# Nanobody variants against a bacterial DUF433 domain-containing protein

Target sequence: MATKTLDQHIEVTPGIAGGKPRIAGHRITVQNIVIWHERIGKSVDEIVSEYDLTLADVYAALAYYYDHRSEIDHDIEESKAFIEALRESAPSKLKQKLHEAED

Starting nanobody (VHH) sequence: DVQLVESGGGLVQAGGSLRLSCAASGFTSDDSVSYWGRQAPGKGREWVSFIFDYNGPTAYASSVKGRFTISRDNAKNTLYLQMNNLKPEDTALYYCAKFNAKNFDDDLFSWGQGTQVTVSS

The site centres on a helical stretch of the target that presents F82, A85, L86 and S89. Binder V33, Y35, W47, F50, F52, F99 and F104 cover this largely hydrophobic surface, while binder framework residue R45 forms salt bridges with target E71 and D75.

All structures and binding outcomes here come from computation, and none has been measured. Numbering is sequential along each chain and follows no antibody scheme. Mutations are always in the binder, and each variant is compared with its parent, the best design up to that point.

## Variant 1

Q: What does F104L+D107S do in CDR3?

A: Predicted binding is improved. L104 keeps the phenylalanine's contact with target L86 and also reaches I83, while S107 rests against target R27, which the aspartate only grazed. Binder D106 gains a salt bridge with target K20, and binder F109 meets target F82. The smaller side chains may let the loop settle closer, though neither is tested alone. This variant becomes the parent.

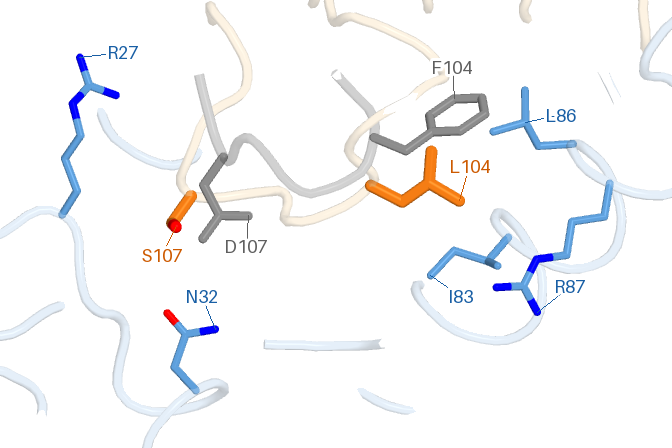
F104L+D107S beside target R27, I83 and L86, with old side chains in gray, new ones in orange and target residues in blue. Each close-up shows one of several predicted models, with close polar atoms joined by dashes; the text goes by what most predictions agree on, which may be fewer bonds.

## Variant 2

Q: How does F52N+L104D compare with the parent?

A: It is expected to be a much weaker binder. In the parent, F52 of CDR2 lies across target L86, S89, A90, P91 and L94, and binder L104 covers target I83 and L86. The variant cannot be placed reliably, plausibly because small polar groups suit these greasy surfaces poorly.

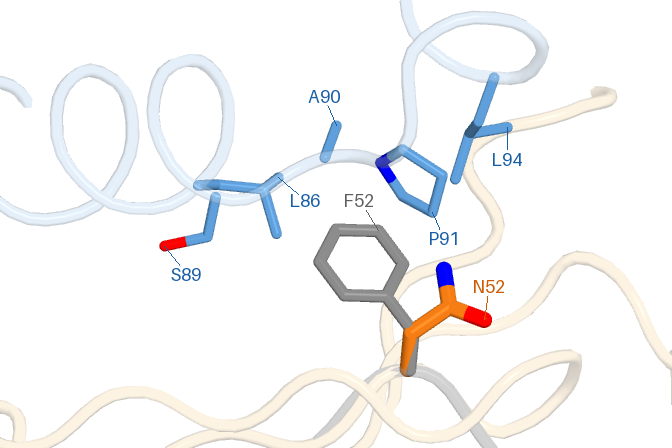
F52N laid onto the parent's pose, near target L86, P91 and L94.

## Variant 3

Q: What about F52R+L104Y at the same positions?

A: Predicted binding is reduced. Y104 retains target I83 and L86, but R52 only skims the patch that phenylalanine covered, and binder A101 loses target L94. The lost packing probably outweighs gains such as a hydrogen bond from binder D105 to target N32.

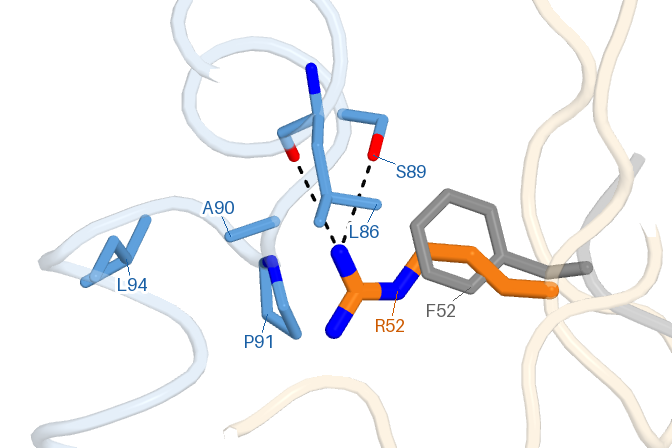
F52R with target L86, S89, A90, P91 and L94.

## Variant 4

Q: What follows from V33L+D105R?

A: The pair is predicted to be very harmful. The parent's V33, in CDR1, touches target L86, and its D105 brushes target N32. Both replacements are larger and could crowd the interface, but without a dependable model of the complex the cause stays open.

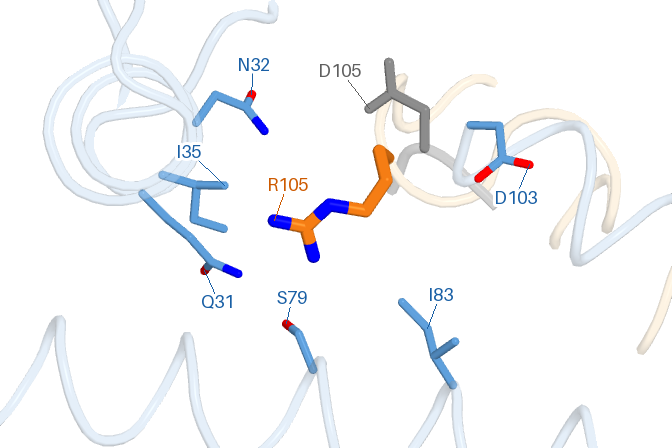
D105R near target Q31, N32, I35 and I83.

## Variant 5

Q: How does F52Y+S107G fare?

A: Predicted binding is sharply reduced. Tyrosine adds a hydroxyl to the ring facing target L86 and P91, while glycine removes the side chain beside target R27 and may loosen CDR3. No trustworthy pose emerges to show which change matters.

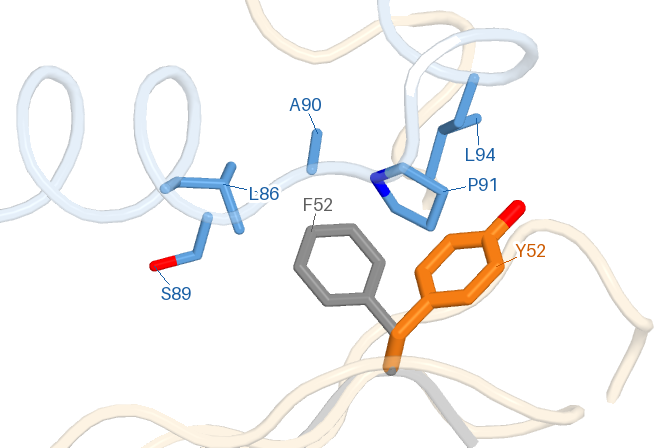
F52Y superimposed on the parent's pose, beside target L86, S89 and P91.

## Variant 6

Q: What is the effect of F52Y+D106F?

A: A weaker binder is expected. Y52 keeps most of the ring's contacts and hydrogen-bonds to the backbone of target L86, but both it and binder A101 lose target L94. F106 lies against target K20 and cannot pair with its charge as aspartate did. Either loss could contribute.

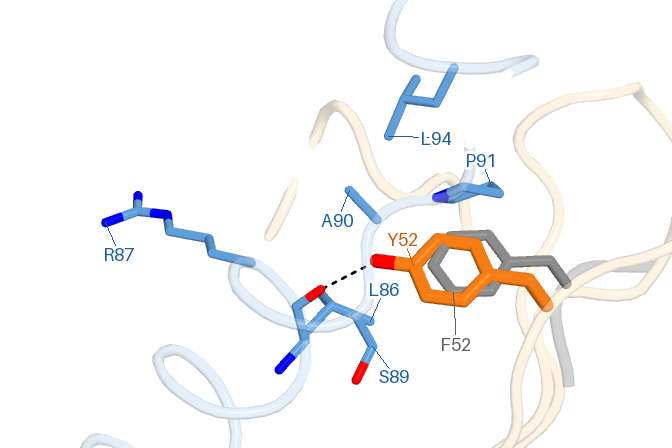
F52Y among target L86, S89, A90, P91 and L94.

## Variant 7

Q: What happens with A101I+K102F in CDR3?

A: The pair is predicted to be helpful. Alanine reached only target L94, whereas I101 spans target L94 and L98, plausibly filling that hydrophobic surface better. F102 lies along target K97 as the lysine did, without the like charge. Binder D105 and S107 now hydrogen-bond to target N32, and binder L108 takes over packing against target R27. Both mutations are carried forward.

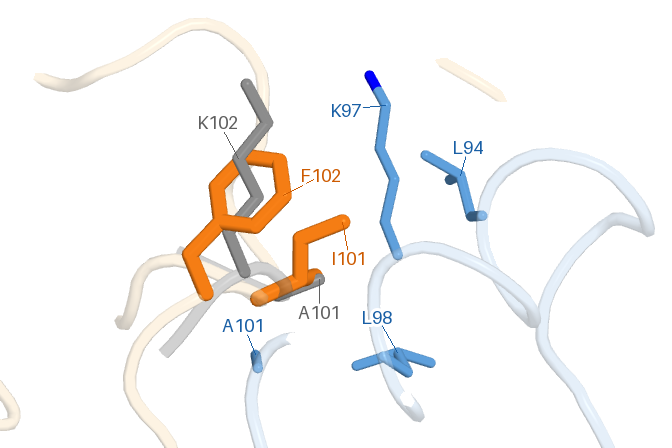
A101I+K102F with target L94, K97, L98 and A101.

## Variant 8

Q: How does N55S+I101L affect the design?

A: Predicted binding is reduced. In CDR2, S55 grazes target P91, where asparagine had no lasting partner. L101 reaches the same target leucines as isoleucine. Binder L108 loses target R27, but binder D31 gains a salt bridge with target K97, so the contacts offer no clear explanation.

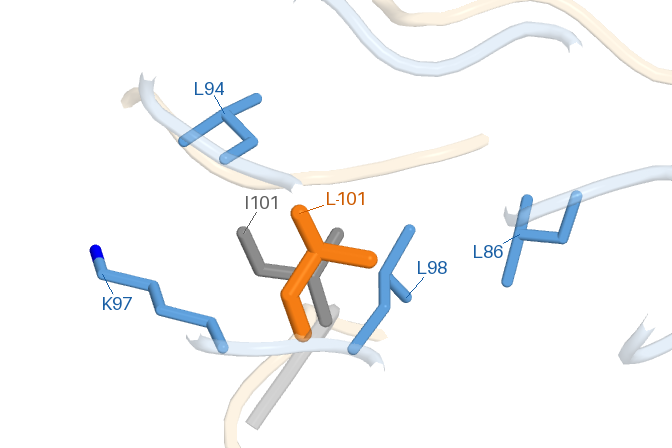
I101L beside target L86, L94, K97 and L98.

## Variant 9

Q: What comes of P57N+L104W?

A: This is expected to be a far weaker binder. CDR2 residue P57 rested against target P91, while N57 only brushes target S89. W104 keeps target I83 and L98 and adds L86, yet binder L108 leaves target R27. Losing the rigid proline or accommodating the bulky indole may unsettle the loops.

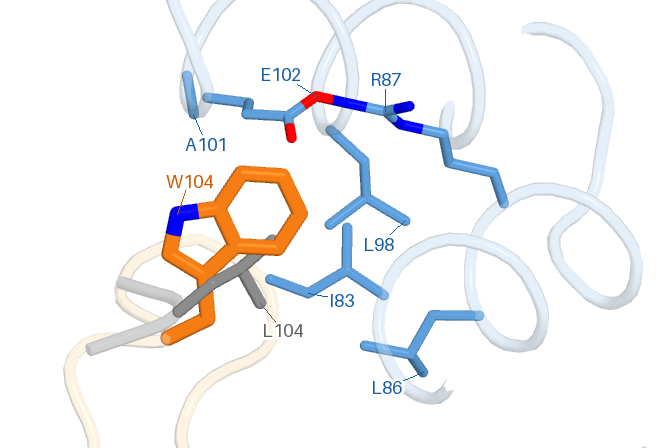
L104W with target I83, L86 and L98.

## Variant 10

Q: Where does Y35L+D106L stand against the parent?

A: Predicted binding is greatly reduced. L35 still contacts target F82, and L106 joins it there in place of the salt bridge with target K20. CDR3 also loses its hydrogen bonds to target N32 and its packing against target R27. Extra hydrophobic contact seems a poor substitute for this polar network.

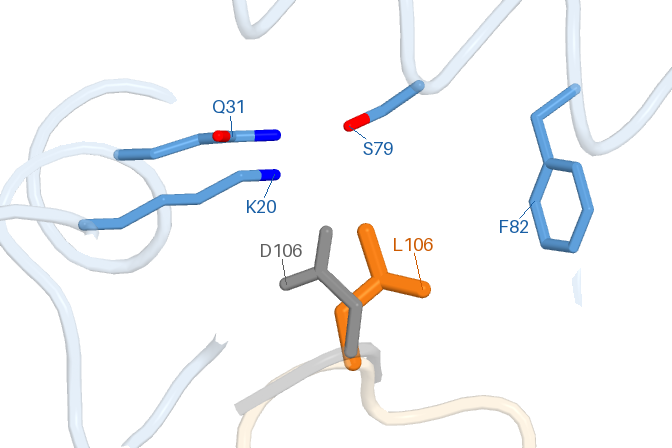
D106L near target K20, S79 and F82.

## Variant 11

Q: What does F52H+S107G do?

A: It is predicted to be very harmful, and the complex cannot be modelled with confidence. Histidine offers a smaller, more polar ring to the patch around target L86. Glycine lacks the hydroxyl of S107, a residue that hydrogen-bonds to target N32 and the target R27 backbone in the parent. Both changes may count.

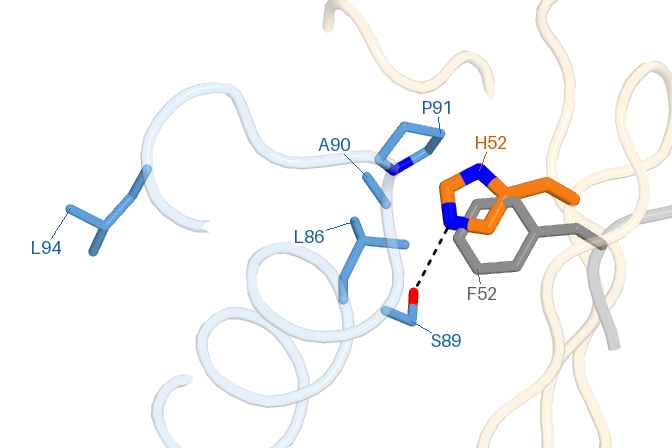
F52H with target L86, S89, P91 and L94.

## Variant 12

Q: How does the interface respond to D106R+S107N?

A: Predicted binding is reduced. N107 maintains hydrogen bonds to target R27 and N32, but R106 puts a positive charge beside target K20, where aspartate formed a salt bridge. Repulsion is a plausible cause, although binder D105 and L108 also lose their contacts.

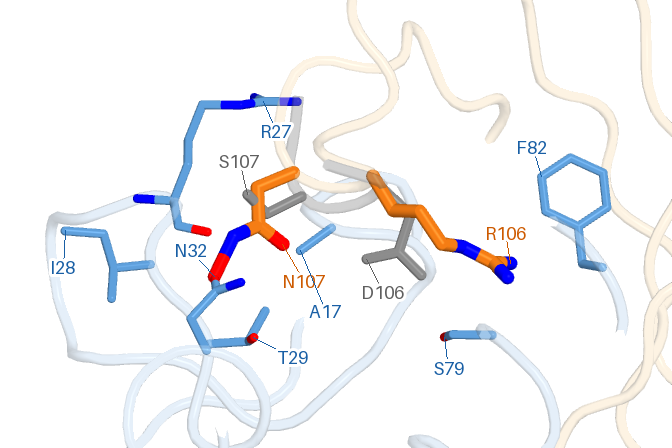
D106R+S107N near target R27, N32, S79 and F82.

## Variant 13

Q: What does F52Y+S107G give on the current parent?

A: A much weaker binder is expected. Y52 keeps all the phenylalanine's partners and adds a hydrogen bond to the target L86 backbone. G107 bonds to target R27 through its own backbone but loses target N32. With the ring's contacts intact, suspicion falls on the glycine, though it is not tested alone.

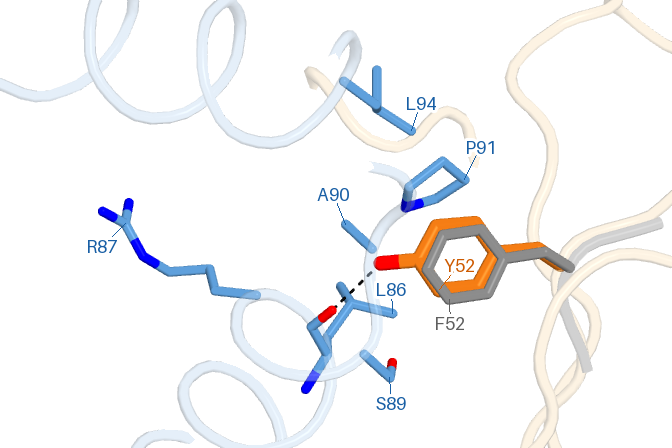
F52Y alongside target L86, S89, A90, P91 and L94.

## Variant 14

Q: What is the outcome of D106K+F109Q?

A: The pair is predicted to be harmful. K106 gives up the salt bridge with target K20 and finds no stable partner. Q109 trades aromatic contact with target F82 for a backbone hydrogen bond to target R27, and binder F99 loses target L86. Both charge pairing and hydrophobic cover appear to suffer.

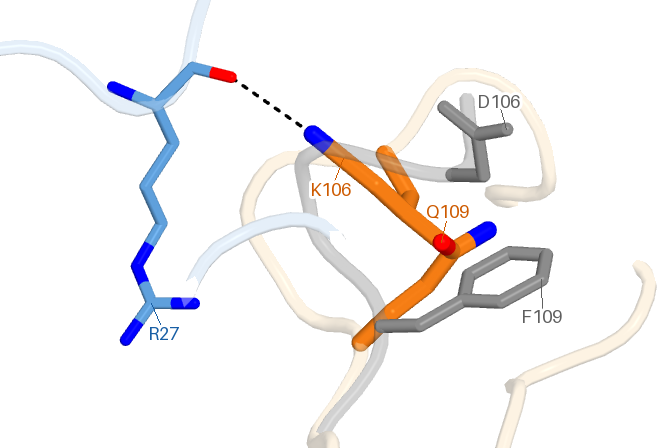
D106K+F109Q beside target R27, with the parent laid onto the variant's pose.

## Variant 15

Q: How does F52Y+F102E perform?

A: It is expected to be a stronger binder. Y52 adds a hydrogen bond to the target L86 backbone and extends the ring's reach to target L98. Where phenylalanine simply lay against target K97, E102 forms a salt bridge, and binder D31 pairs with that lysine too. The gain may come from either mutation or both. This variant becomes the parent.

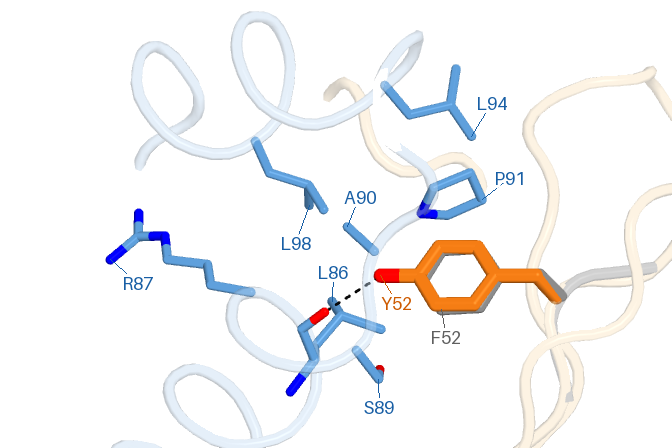
F52Y with target L86, P91, L94 and L98.

## Variant 16

Q: What results from Y52F+D105G?

A: Predicted binding is greatly reduced. F52 loses the hydrogen bond to target L86 and the contact with target L98. G105 no longer holds target N32, and binder S107 releases it too. Since earlier parents carried F52, a disturbed CDR3 may explain much of the drop.

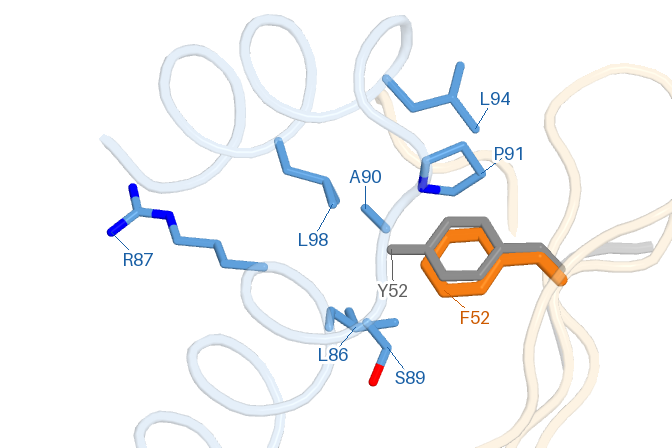
Y52F beside target L86, P91, L94 and L98.

## Variant 17

Q: How does V33F+Y52I compare?

A: The pair is predicted to be very harmful. F33 touches target L86 just as valine did, but I52 keeps only target L86 and A90 from the tyrosine's broad footprint. Binder P57 also loses target P91. A branched side chain probably cannot replace the flat ring, and the bulk of F33 may add strain.

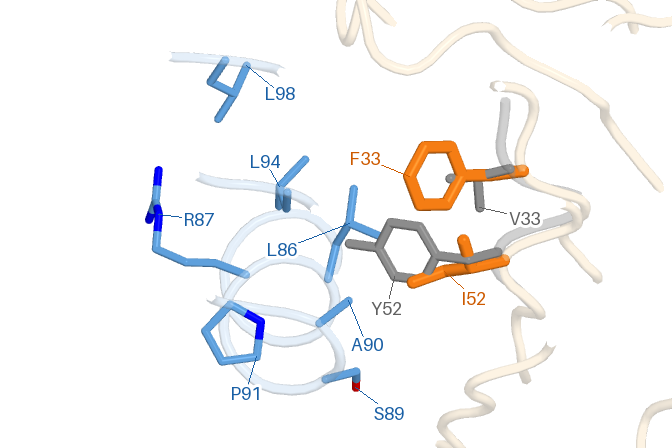
V33F+Y52I with target L86, A90, P91 and L94.

## Variant 18

Q: What happens with F50Q+D105S?

A: A far weaker binder is expected, with no reliable bound arrangement. In the parent, CDR2 residue F50 covers target F82, A85, L86 and S89, and binder D105 hydrogen-bonds to target N32. Glutamine likely suits that hydrophobic centre poorly, and serine may be too short to keep the bond.

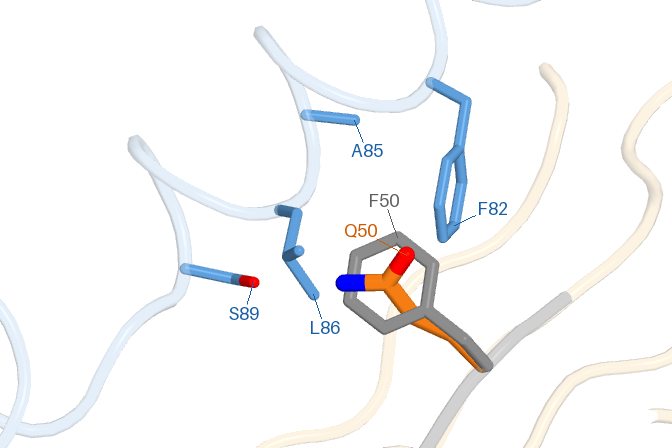
F50Q laid onto the parent's pose, near target F82, A85, L86 and S89.

## Variant 19

Q: What does L104I+S107G change?

A: Predicted binding is sharply reduced. I104 keeps target I83 but loses target L98, A101 and a backbone hydrogen bond with target E102. G107 only grazes target N32, to which serine bonded. Binder D105 and D106 also lose their links to target N32 and K20, suggesting that much of CDR3 shifts.

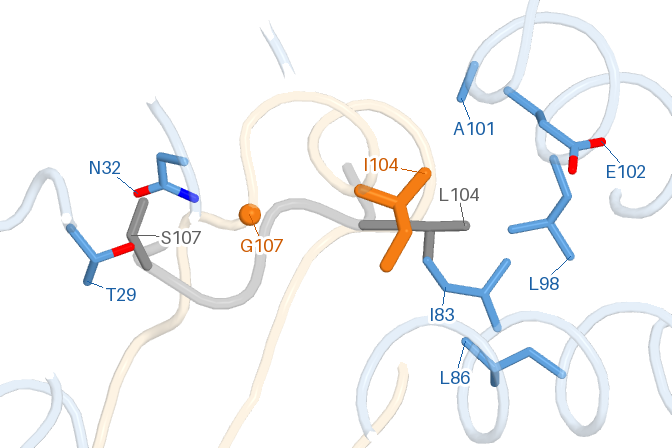
L104I+S107G with target N32, I83, L98, A101 and E102.

## The best design

Variant 15 ranks highest and is expected to be a much stronger binder than the start, from which it differs by F52Y+A101I+K102E+F104L+D107S.

Final sequence: DVQLVESGGGLVQAGGSLRLSCAASGFTSDDSVSYWGRQAPGKGREWVSFIYDYNGPTAYASSVKGRFTISRDNAKNTLYLQMNNLKPEDTALYYCAKFNIENLDDSLFSWGQGTQVTVSS

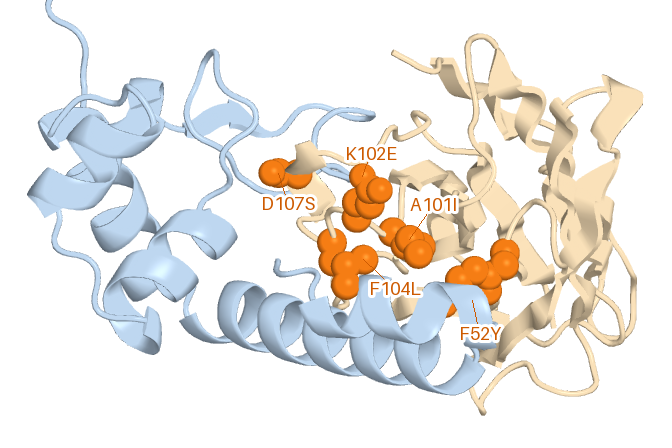
The whole final complex, with the target in pale blue, the binder in pale orange and side chains that differ from the start as orange spheres.

## What this target wants

The predictions favor hydrophobic cover over target F82 and L86, supplied by binder V33 and the aromatic Y35, W47, F50, F99 and F109. Binder position 52 does best with a broad ring, either phenylalanine or tyrosine, and tyrosine can also bond to the target backbone. Binder I101 and L104 suit target I83, L94 and L98. Shape may matter here, since variants carrying their isomers rank lower.

Around this core, the predictions favor matched polar partners: acidic binder residues at 106 and 102 for target K20 and K97, and binder D105 and S107 for target N32. Binder R45 pairs with target E71 and D75, although it is never varied.

They disfavor small, charged or branched replacements at binder 52, polar replacements for binder F50 or F109, glycine at binder 105 or 107, and hydrophobic or positive residues at binder 106. Because every variant combines mutations, these preferences for single positions remain inferences.